Designing a nanobody against a bacterial putative zinc ribbon domain-containing protein

Our target was a putative zinc ribbon domain-containing protein from bacteria, possibly a single domain of it: MAEFCHSCGASLADPSMKGPSAQYCKYCTDATGKLRPPAEVQKGIAQWLKSWQPGITEEQAMDRAGHYMKAMPAWAEK

The starting binder was this nanobody, numbered sequentially along its chain: DVQLVESGGGLVQPGGSLRLSCAASGRDFSLYAYGWFRQAPGKAREFVVAIMPNGVTFDAVSLEGRFTISRDNAKNTVYLQINSLRPEDTAVYYCASPRPSRPGGEDPDEDSFYWGQGTLVTVSS

Predicted structure:
Amino acid sequence: MAEFCHSCGASLADPSMKGPSAQYCKYCTDATGKLRPPAEVQKGIAQWLKSWQPGITEEQAMDRAGHYMKAMPAWAEK
Amino acid sequence: DVQLVESGGGLVQPGGSLRLSCAASGRDFSLYAYGWFRQAPGKAREFVVAIMPNGVTFDAVSLEGRFTISRDNAKNTVYLQINSLRPEDTAVYYCASPRPSRPGGEDPDEDSFYWGQGTLVTVSS
């Protein structure tokens, strides 16, 4: 099992993040453990970023979520 | 009983630097995100910067990158390095940690943050 979700960086040692995948947290996969499309993951990360900074727009949150994802193993460009 | 205790605030000159510390206890430190907020006199508390369990960071949209967060899992401590200090950085700085390590992706219940008591940073000429 990976130490962190390869999609969003959440700790996989946290029981509340565990799902059926060894590499991804439950919020980044469907019920079978298959990684969600990048647009769906981006939306979830954007909502989390807004919880830290509620005053940003949806456009700002989505843009920053996209940049955040590029630091993650699942989403980094080769 | 999660506790976050900030230290390192004080009086500094414009252009100076300061490092704040946040000692955390009451949870398994390495599992969680931590961040810094600040509240200037007469203003709402605002987000400054956060660090994820894997070490990736993100900062407030409006800041110029003068604030650098780091964490030391061995010491259960989060740091905030503030450079090129300006009078408008005068504020009480708060350490915070959200209850989950990442909110749910569909409809995150926005917040249960644990908060420290704050440490005052005063920037004056």
């Amino acid at each position: 099992m990976a130490e962190f979700c390869h999609s969003c960086g959440a700790s996989l040692a946290d029981p509340s993040m565990k799902g059926p995948s060894a590499q991804y947290c439950k919020y980044c996969t469907d019920a079978t453990g298959k990684l969600r499309p990048p647009a769906e993951v981006q939306k979830g990360i954007a909502q989390w970023l807004k919880s830290w900074q509620p005053g940003i727009t949806e456009e700002q949150a989505m843009d920053r979520a996209g940049h955040y994802m590029k630091a993650m193993p699942a989403w980094a460009e080769k | 009983d999660v506790q976050l205790v900030e230290s390192g605030g004080g009086l500094v000159q414009p252009g100076g630097s300061l490092r704040l510390s946040c000692a955390a206890s009451g949870r398994d430190f390495s599992l969680y995100a931590y961040g810094w907020f600040r509240q200037a006199p007469g203003k709402a508390r605002e987000f400054v910067v956060a660090i994820m369990p894997n070490g990736v960071t993100f900062d407030a949209v409006s800041l110029e990158g003068r604030f650098t967060i780091s964490r030391d899992n061995a010491k259960n401590t989060v740091y905030l390095q503030i450079n090129s200090l300006r009078p408008e950085d005068t504020a009480v700085y708060y350490c915070a940690s959200p209850r989950p390590s990442r909110p749910g992706g569909e409809d995150p219940d926005e917040d249960s943050f644990y908060w420290g008591q704050g440490t005052l940073v005063t920037v004056s000429s």

The structures and binding outcomes that follow were all predicted by computation, and none was measured.

We began with G105S, in the binder's CDR3, which gave neither a better nor a poorer predicted binder. Gly105 had only grazed the target's Tyr27, Gly44 and Gln47, and serine merely brushed Gln47. A few contacts shifted elsewhere, but the added hydroxyl found no steady partner. The starting design remained the incumbent, our best so far.

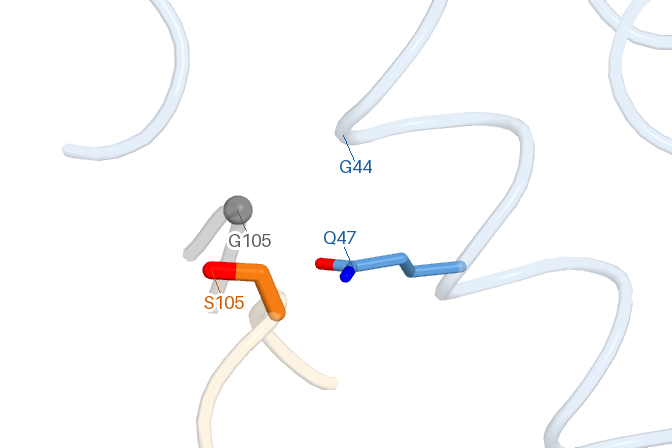
G105S, with the old residue in gray, the new one in orange, and the target's Gly44 and Gln47 in blue. Only one of the repeated predictions is pictured each time, with dashes for its possible hydrogen bonds; the text follows the consensus of the predictions, so the two can differ.

The next step, M52A in CDR2, produced a better predicted binder. Methionine had rested against the target's Trp48 and Tyr68, whereas alanine reached only Tyr68. Meanwhile, the binder's Phe58 picked up target Tyr68, and its Pro103 picked up target Ala10. One reading is that the long methionine crowded this spot, and a small nonpolar residue let the surrounding surface settle closer. Ala52 was carried forward.

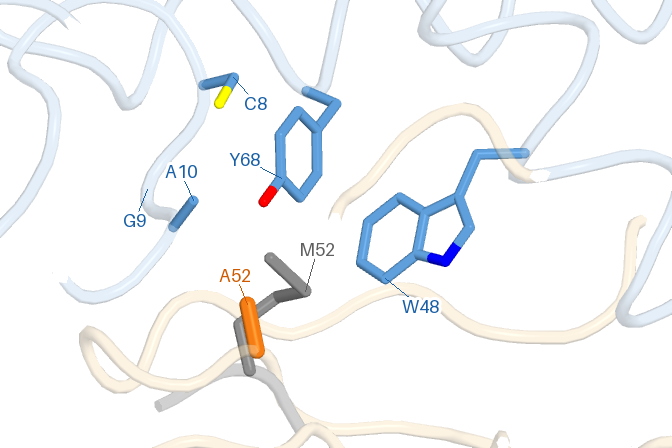
M52A beside the target's Cys8, Gly9, Ala10, Trp48 and Tyr68.

With L31Y, in CDR1, we got a better predicted binder than the incumbent. Leucine had lain against the target's Ala13 and Asp14. Tyrosine kept those contacts, extended to Pro15 and formed a hydrogen bond to the backbone of Ala13. Aromatic rings often sit well against proline, so either the ring or the hydrogen bond could have been responsible. Tyr31 joined the incumbent.

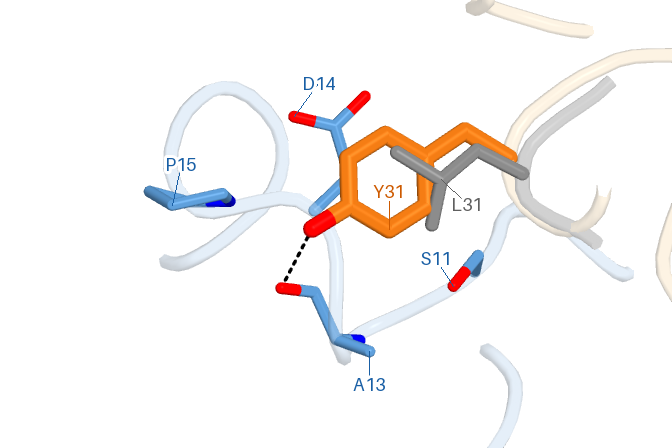
L31Y with the target's Ser11, Ala13, Asp14 and Pro15.

Then came G104V in CDR3, and the result was a better predicted binder. Glycine had hardly engaged the target's Gly44, Ile45 and Trp48. Valine settled against Gly44 and Ile45, both helical, and against Cys8 in a target loop. Its branched, nonpolar side chain probably filled space that glycine had left empty. Val104 was kept alongside Tyr31 and Ala52.

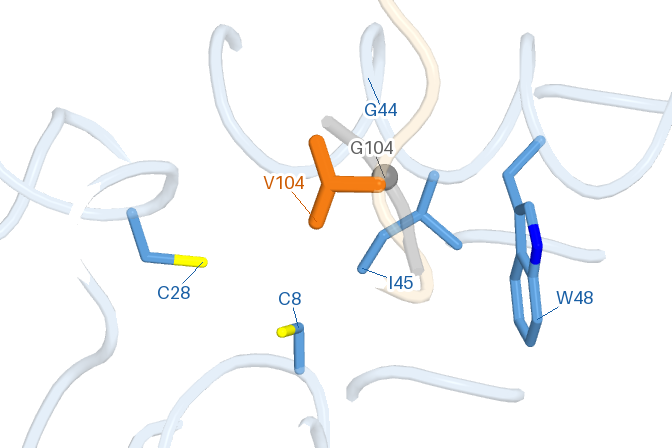
G104V among the target's Cys8, Cys28, Gly44, Ile45 and Trp48.

In the same loop, R102W made a poorer predicted binder. Arginine had lain along the target's Met17 and Tyr27, and tryptophan added Cys8, Ala10 and Trp48 to these. But its neighbours paid for that reach: binder Pro103 lost target Cys8 and Ala10, and binder Val104 exchanged Cys8 for Tyr27. The bulky ring seems to have competed for surface that the loop already covered. Arg102 stayed.

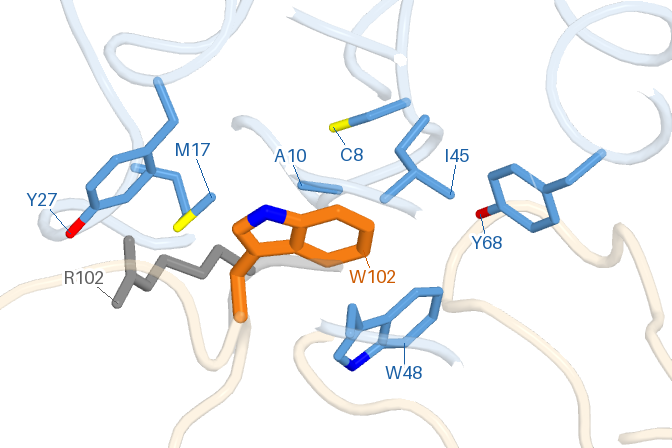
R102W with the target's Cys8, Ala10, Met17, Tyr27, Ile45, Trp48 and Tyr68.

The substitution N54W, in CDR2, gave a far poorer predicted binder. Asparagine had sat against the target's Phe4 and Gly9. Tryptophan kept Gly9 but left Phe4 for Cys8, Tyr68 and Met72. Over in CDR1, the binder's Tyr31 lost its hydrogen bond and its contacts with target Asp14 and Pro15, meeting Glu3 instead. This suggests that making room for the large ring disturbed the fit well beyond its own site. Asn54 was retained.

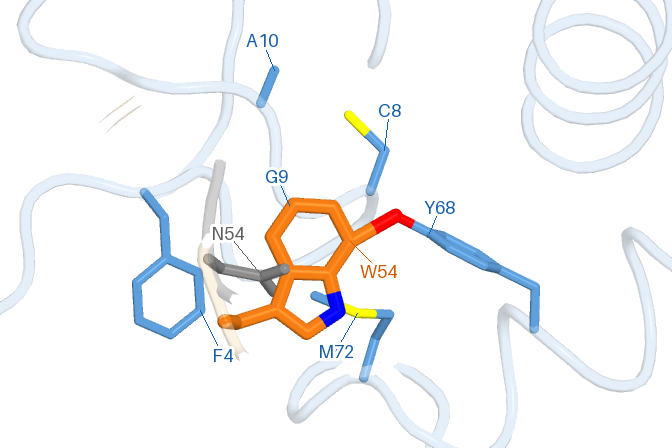
N54W near the target's Phe4, Cys8, Gly9, Ala10, Tyr68 and Met72.

Back in CDR1, Y31I was a poorer predicted binder than the incumbent. Isoleucine touched the target's Ser11 and Asp14, giving up Pro15 and both the packing and the hydrogen bond at Ala13. Like the original leucine, it fell short of Pro15, so being hydrophobic was apparently not enough here. Tyrosine remained.

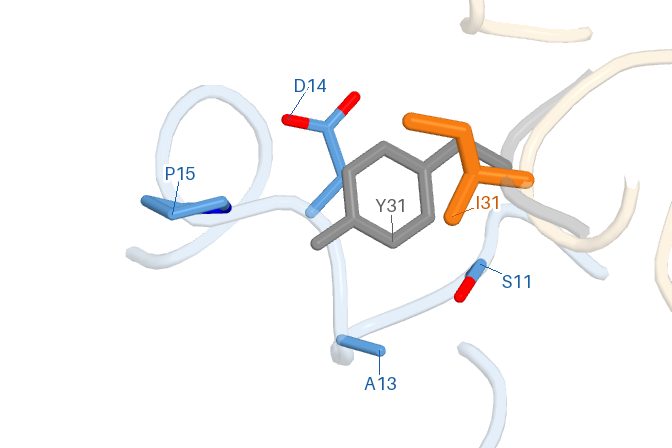
Y31I alongside the target's Ser11, Ala13, Asp14 and Pro15.

The step P53S, in CDR2, left us with a poorer predicted binder. Proline had leaned on the target's Phe4, and serine traded that for a hydrogen bond to the backbone of target Gly9. Binder Tyr31 also slipped off target Pro15, and binder Ala33 off target Trp48. The new bond evidently did not repay the loss of proline's nonpolar surface, or perhaps of its rigidity, and the substitution was dropped.

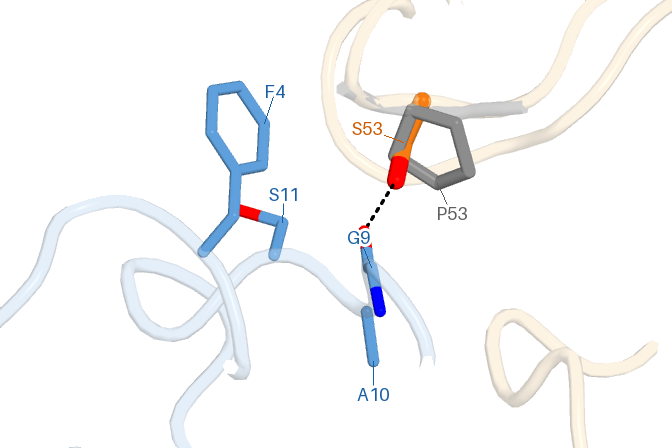
P53S with the target's Phe4, Gly9, Ala10 and Ser11.

Next, S101T in CDR3 yielded a poorer predicted binder. Serine had made a hydrogen bond to the target's Asp14. Threonine also carries a hydroxyl, yet it only skimmed Asp14 and Met17, and the binder's Pro103 lost target Cys8. The extra methyl group may have kept the hydroxyl from lining up with the carboxylate. The incumbent kept Ser101.

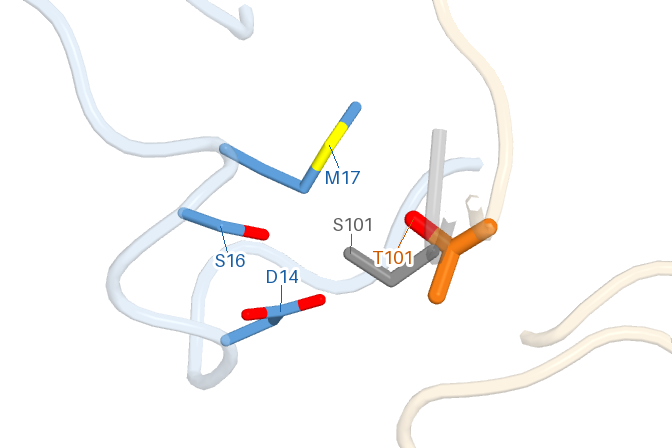
S101T beside the target's Asp14, Ser16 and Met17.

Y31F, in CDR1, was about as good a predicted binder as the incumbent. Phenylalanine lacks tyrosine's hydroxyl, and the hydrogen bond to the target's Ala13 disappeared, but the ring still covered Ala13, Asp14 and Pro15. This comparison separates the ring from the bond, and it points to the ring as the useful part. With nothing gained, Tyr31 stayed.

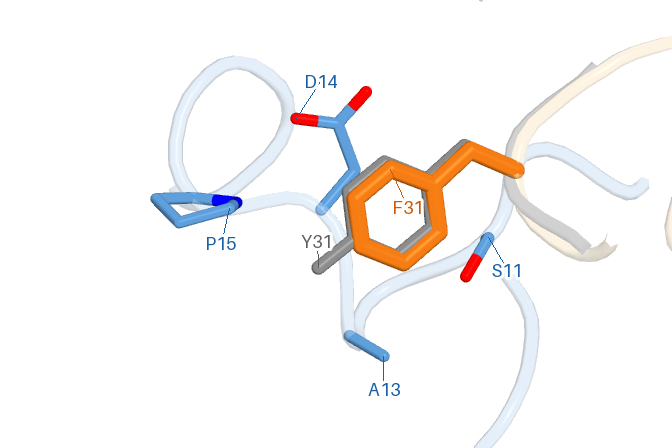
Y31F with the target's Ser11, Ala13, Asp14 and Pro15.

A52D, in CDR2, turned the design into a far poorer predicted binder. Alanine had nestled against the target's Tyr68. With aspartate, the complex could not be modelled reliably, so we had no new contacts to inspect. A likely explanation is the cost of burying a charge against an aromatic surface, at a site where alanine had already outdone the larger methionine. Ala52 held its place.

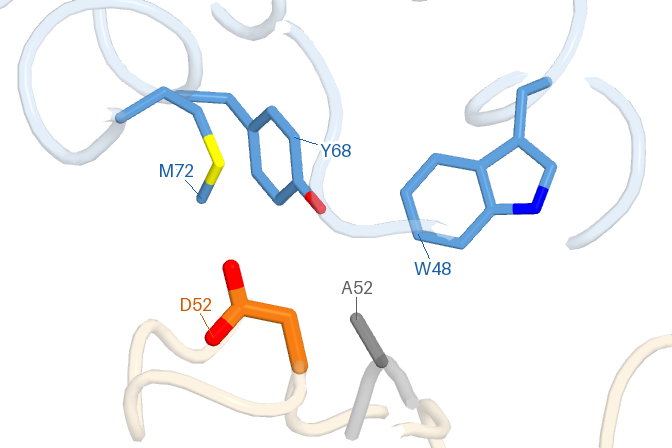
A52D and the target's Trp48, Tyr68 and Met72.

Another step in CDR1, Y31R, resulted in a poorer predicted binder. Arginine preserved the hydrogen bond to the backbone of target Ala13, but it lay against Ser11 and Asp14 and lost the packing on Ala13 and Pro15. So the bond without the ring fell short, while the ring without the bond had held level. Every variant here fits the idea that an aromatic face reaching target Pro15 matters most. The incumbent was unchanged.

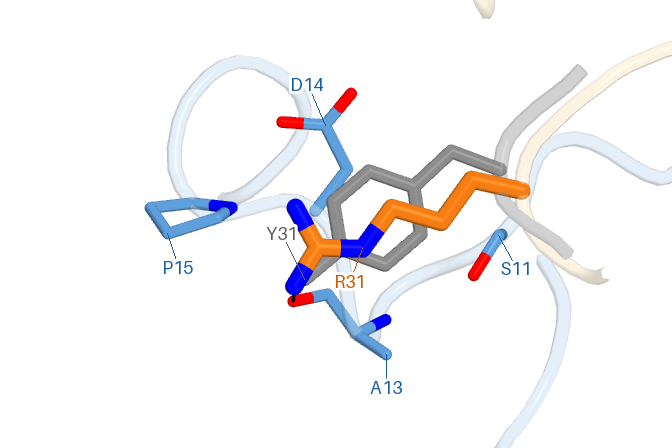
Y31R near the target's Ser11, Ala13, Asp14 and Pro15.

From P53G, in CDR2, came a poorer predicted binder. Glycine scarcely reached the target's Phe4, where proline had rested. Its binder neighbours Ala52 and Asn54 lost target Tyr68 and Gly9 respectively, and binder Tyr31 shifted from target Pro15 to Ser11. Taken with the serine result, this suggests that proline both covered Phe4 and held the loop in a useful shape. Pro53 was kept.

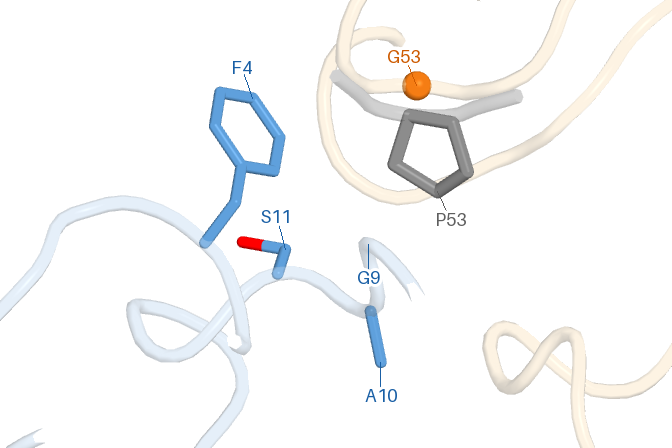
P53G beside the target's Phe4, Gly9, Ala10 and Ser11.

The substitution G35E, in CDR1, made a far poorer predicted binder. Glycine had been in only faint contact with the target's Trp52, and the glutamate variant gave no trustworthy model of the complex. In the incumbent, the binder's Ala33, Phe37, Phe47, Ala50 and Pro98 all gathered around that tryptophan, so a long, charged side chain plausibly intruded on a nonpolar pocket. Gly35 remained.

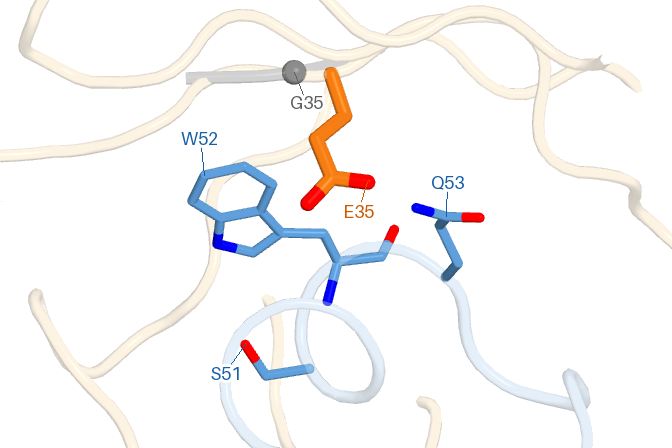
G35E with the target's Ser51, Trp52 and Gln53.

Next door, Y34F gave a poorer predicted binder. Tyrosine and phenylalanine alike made only glancing contact with the target's Trp52, and nothing else changed at the interface. The contacts do not explain why losing the hydroxyl mattered. The incumbent kept Tyr34.

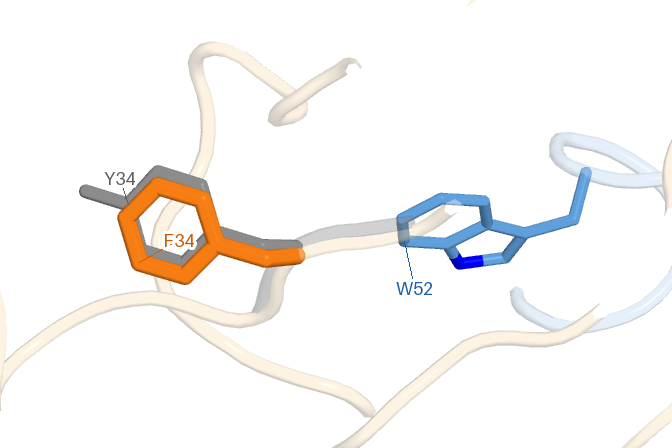
Y34F beside the target's Trp52.

With F113G, in CDR3, the design became a far poorer predicted binder. Phenylalanine had pressed against the target's Ser51 and Trp52, which glycine could hardly reach. The binder's Ala33 and Phe47 lost Trp52 as well. New framework contacts, from Phe37 to target Gln53 and Pro54 and from Phe47 to target Arg64, did not compensate. Removing the ring probably took away a wall of the pocket around Trp52 and let the binder shift. Phe113 stayed.

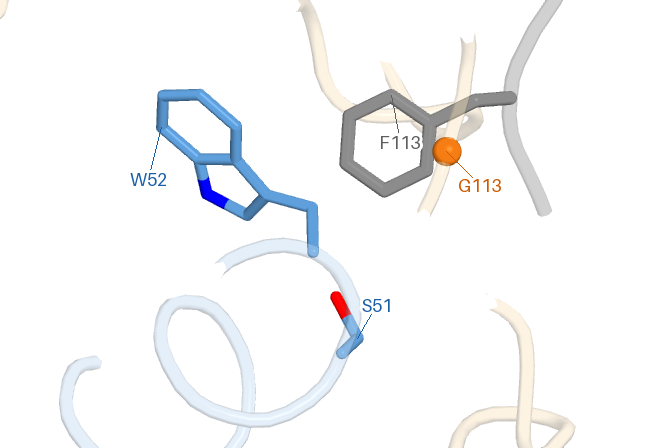
F113G with the target's Ser51 and Trp52.

F58W, in CDR2, came out level with the incumbent as a predicted binder. Both rings lay against the same target residues, Trp48, Leu49, Trp52 and Tyr68. There appeared to be room for a larger aromatic side chain, but it reached no new partner, and Phe58 was retained.

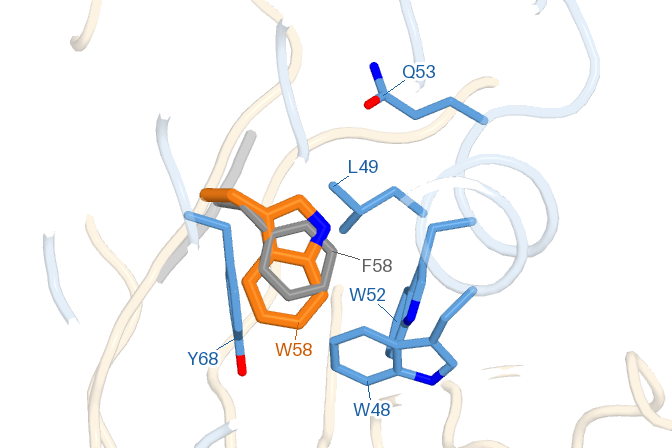
F58W among the target's Trp48, Leu49, Trp52, Gln53 and Tyr68.

The step S101R, in CDR3, produced a far poorer predicted binder. You might expect arginine to pair with the target's Asp14, but it found no lasting contact, and serine's hydrogen bond was gone. The adjacent binder Arg102 also let go of target Met17 and Tyr27, and binder Ala33 lost target Trp48. As with threonine, the likely lesson is that this site depended on serine's small size and geometry. Ser101 remained.

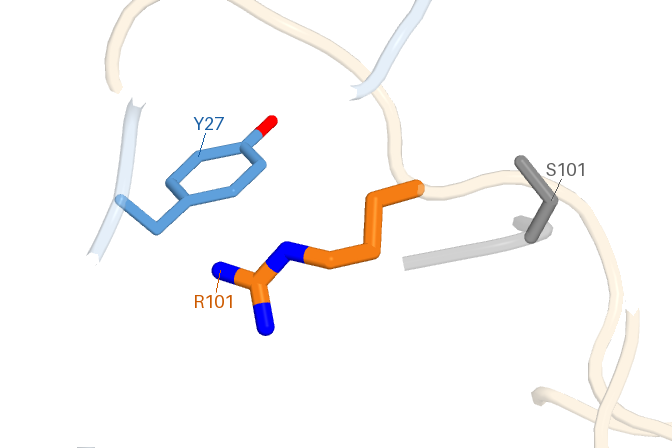
S101R near the target's Tyr27, with the old binder superimposed on the new pose.

The best design overall therefore carried L31Y/M52A/G104V. It was a far better predicted binder than the starting nanobody, and its interface was modelled with confidence.

Here is its sequence: DVQLVESGGGLVQPGGSLRLSCAASGRDFSYYAYGWFRQAPGKAREFVVAIAPNGVTFDAVSLEGRFTISRDNAKNTVYLQINSLRPEDTAVYYCASPRPSRPVGEDPDEDSFYWGQGTLVTVSS

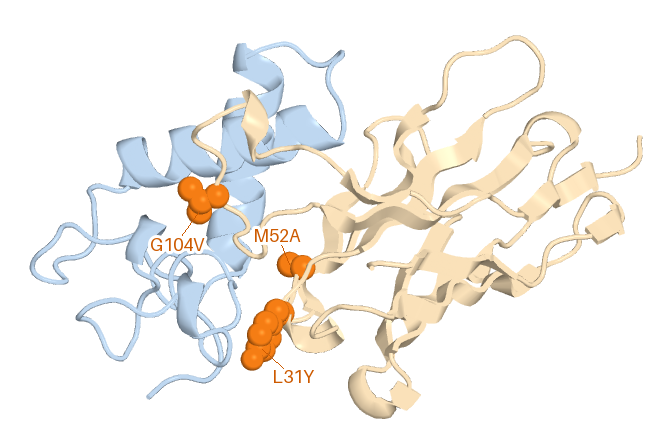
The whole final complex, with the target in pale blue, the binder in pale orange, and the side chains that differ from the start as orange spheres.

So what does this target want from a binder? The predictions favored a nonpolar enclosure for the target's helical Trp52 and nearby Trp48, built from the binder's Phe37, Phe47, Phe58 and Phe113 together with Ala33, Ala50 and Pro98. Most of these were never varied, but the ring at 113 mattered greatly, and position 58 accepted either phenylalanine or tryptophan. Around that core, they favored an aromatic ring at binder position 31 to reach target Pro15, a small nonpolar residue at 52 against target Tyr68, and a compact hydrophobic one at 104 against target Cys8, Gly44 and Ile45. They also favored keeping the binder's Pro53 and Asn54 against target Phe4, its Ser101 bonded to target Asp14, its Arg102 along target Met17 and Tyr27, and, for unclear reasons, its Tyr34.

The predictions went against acidic residues at binder positions 35 and 52, tryptophan at 54 and 102, more flexible residues at 53, and larger side chains at 101. Across these steps, a new contact seemed to help predicted binding only when the surrounding residues could keep their own.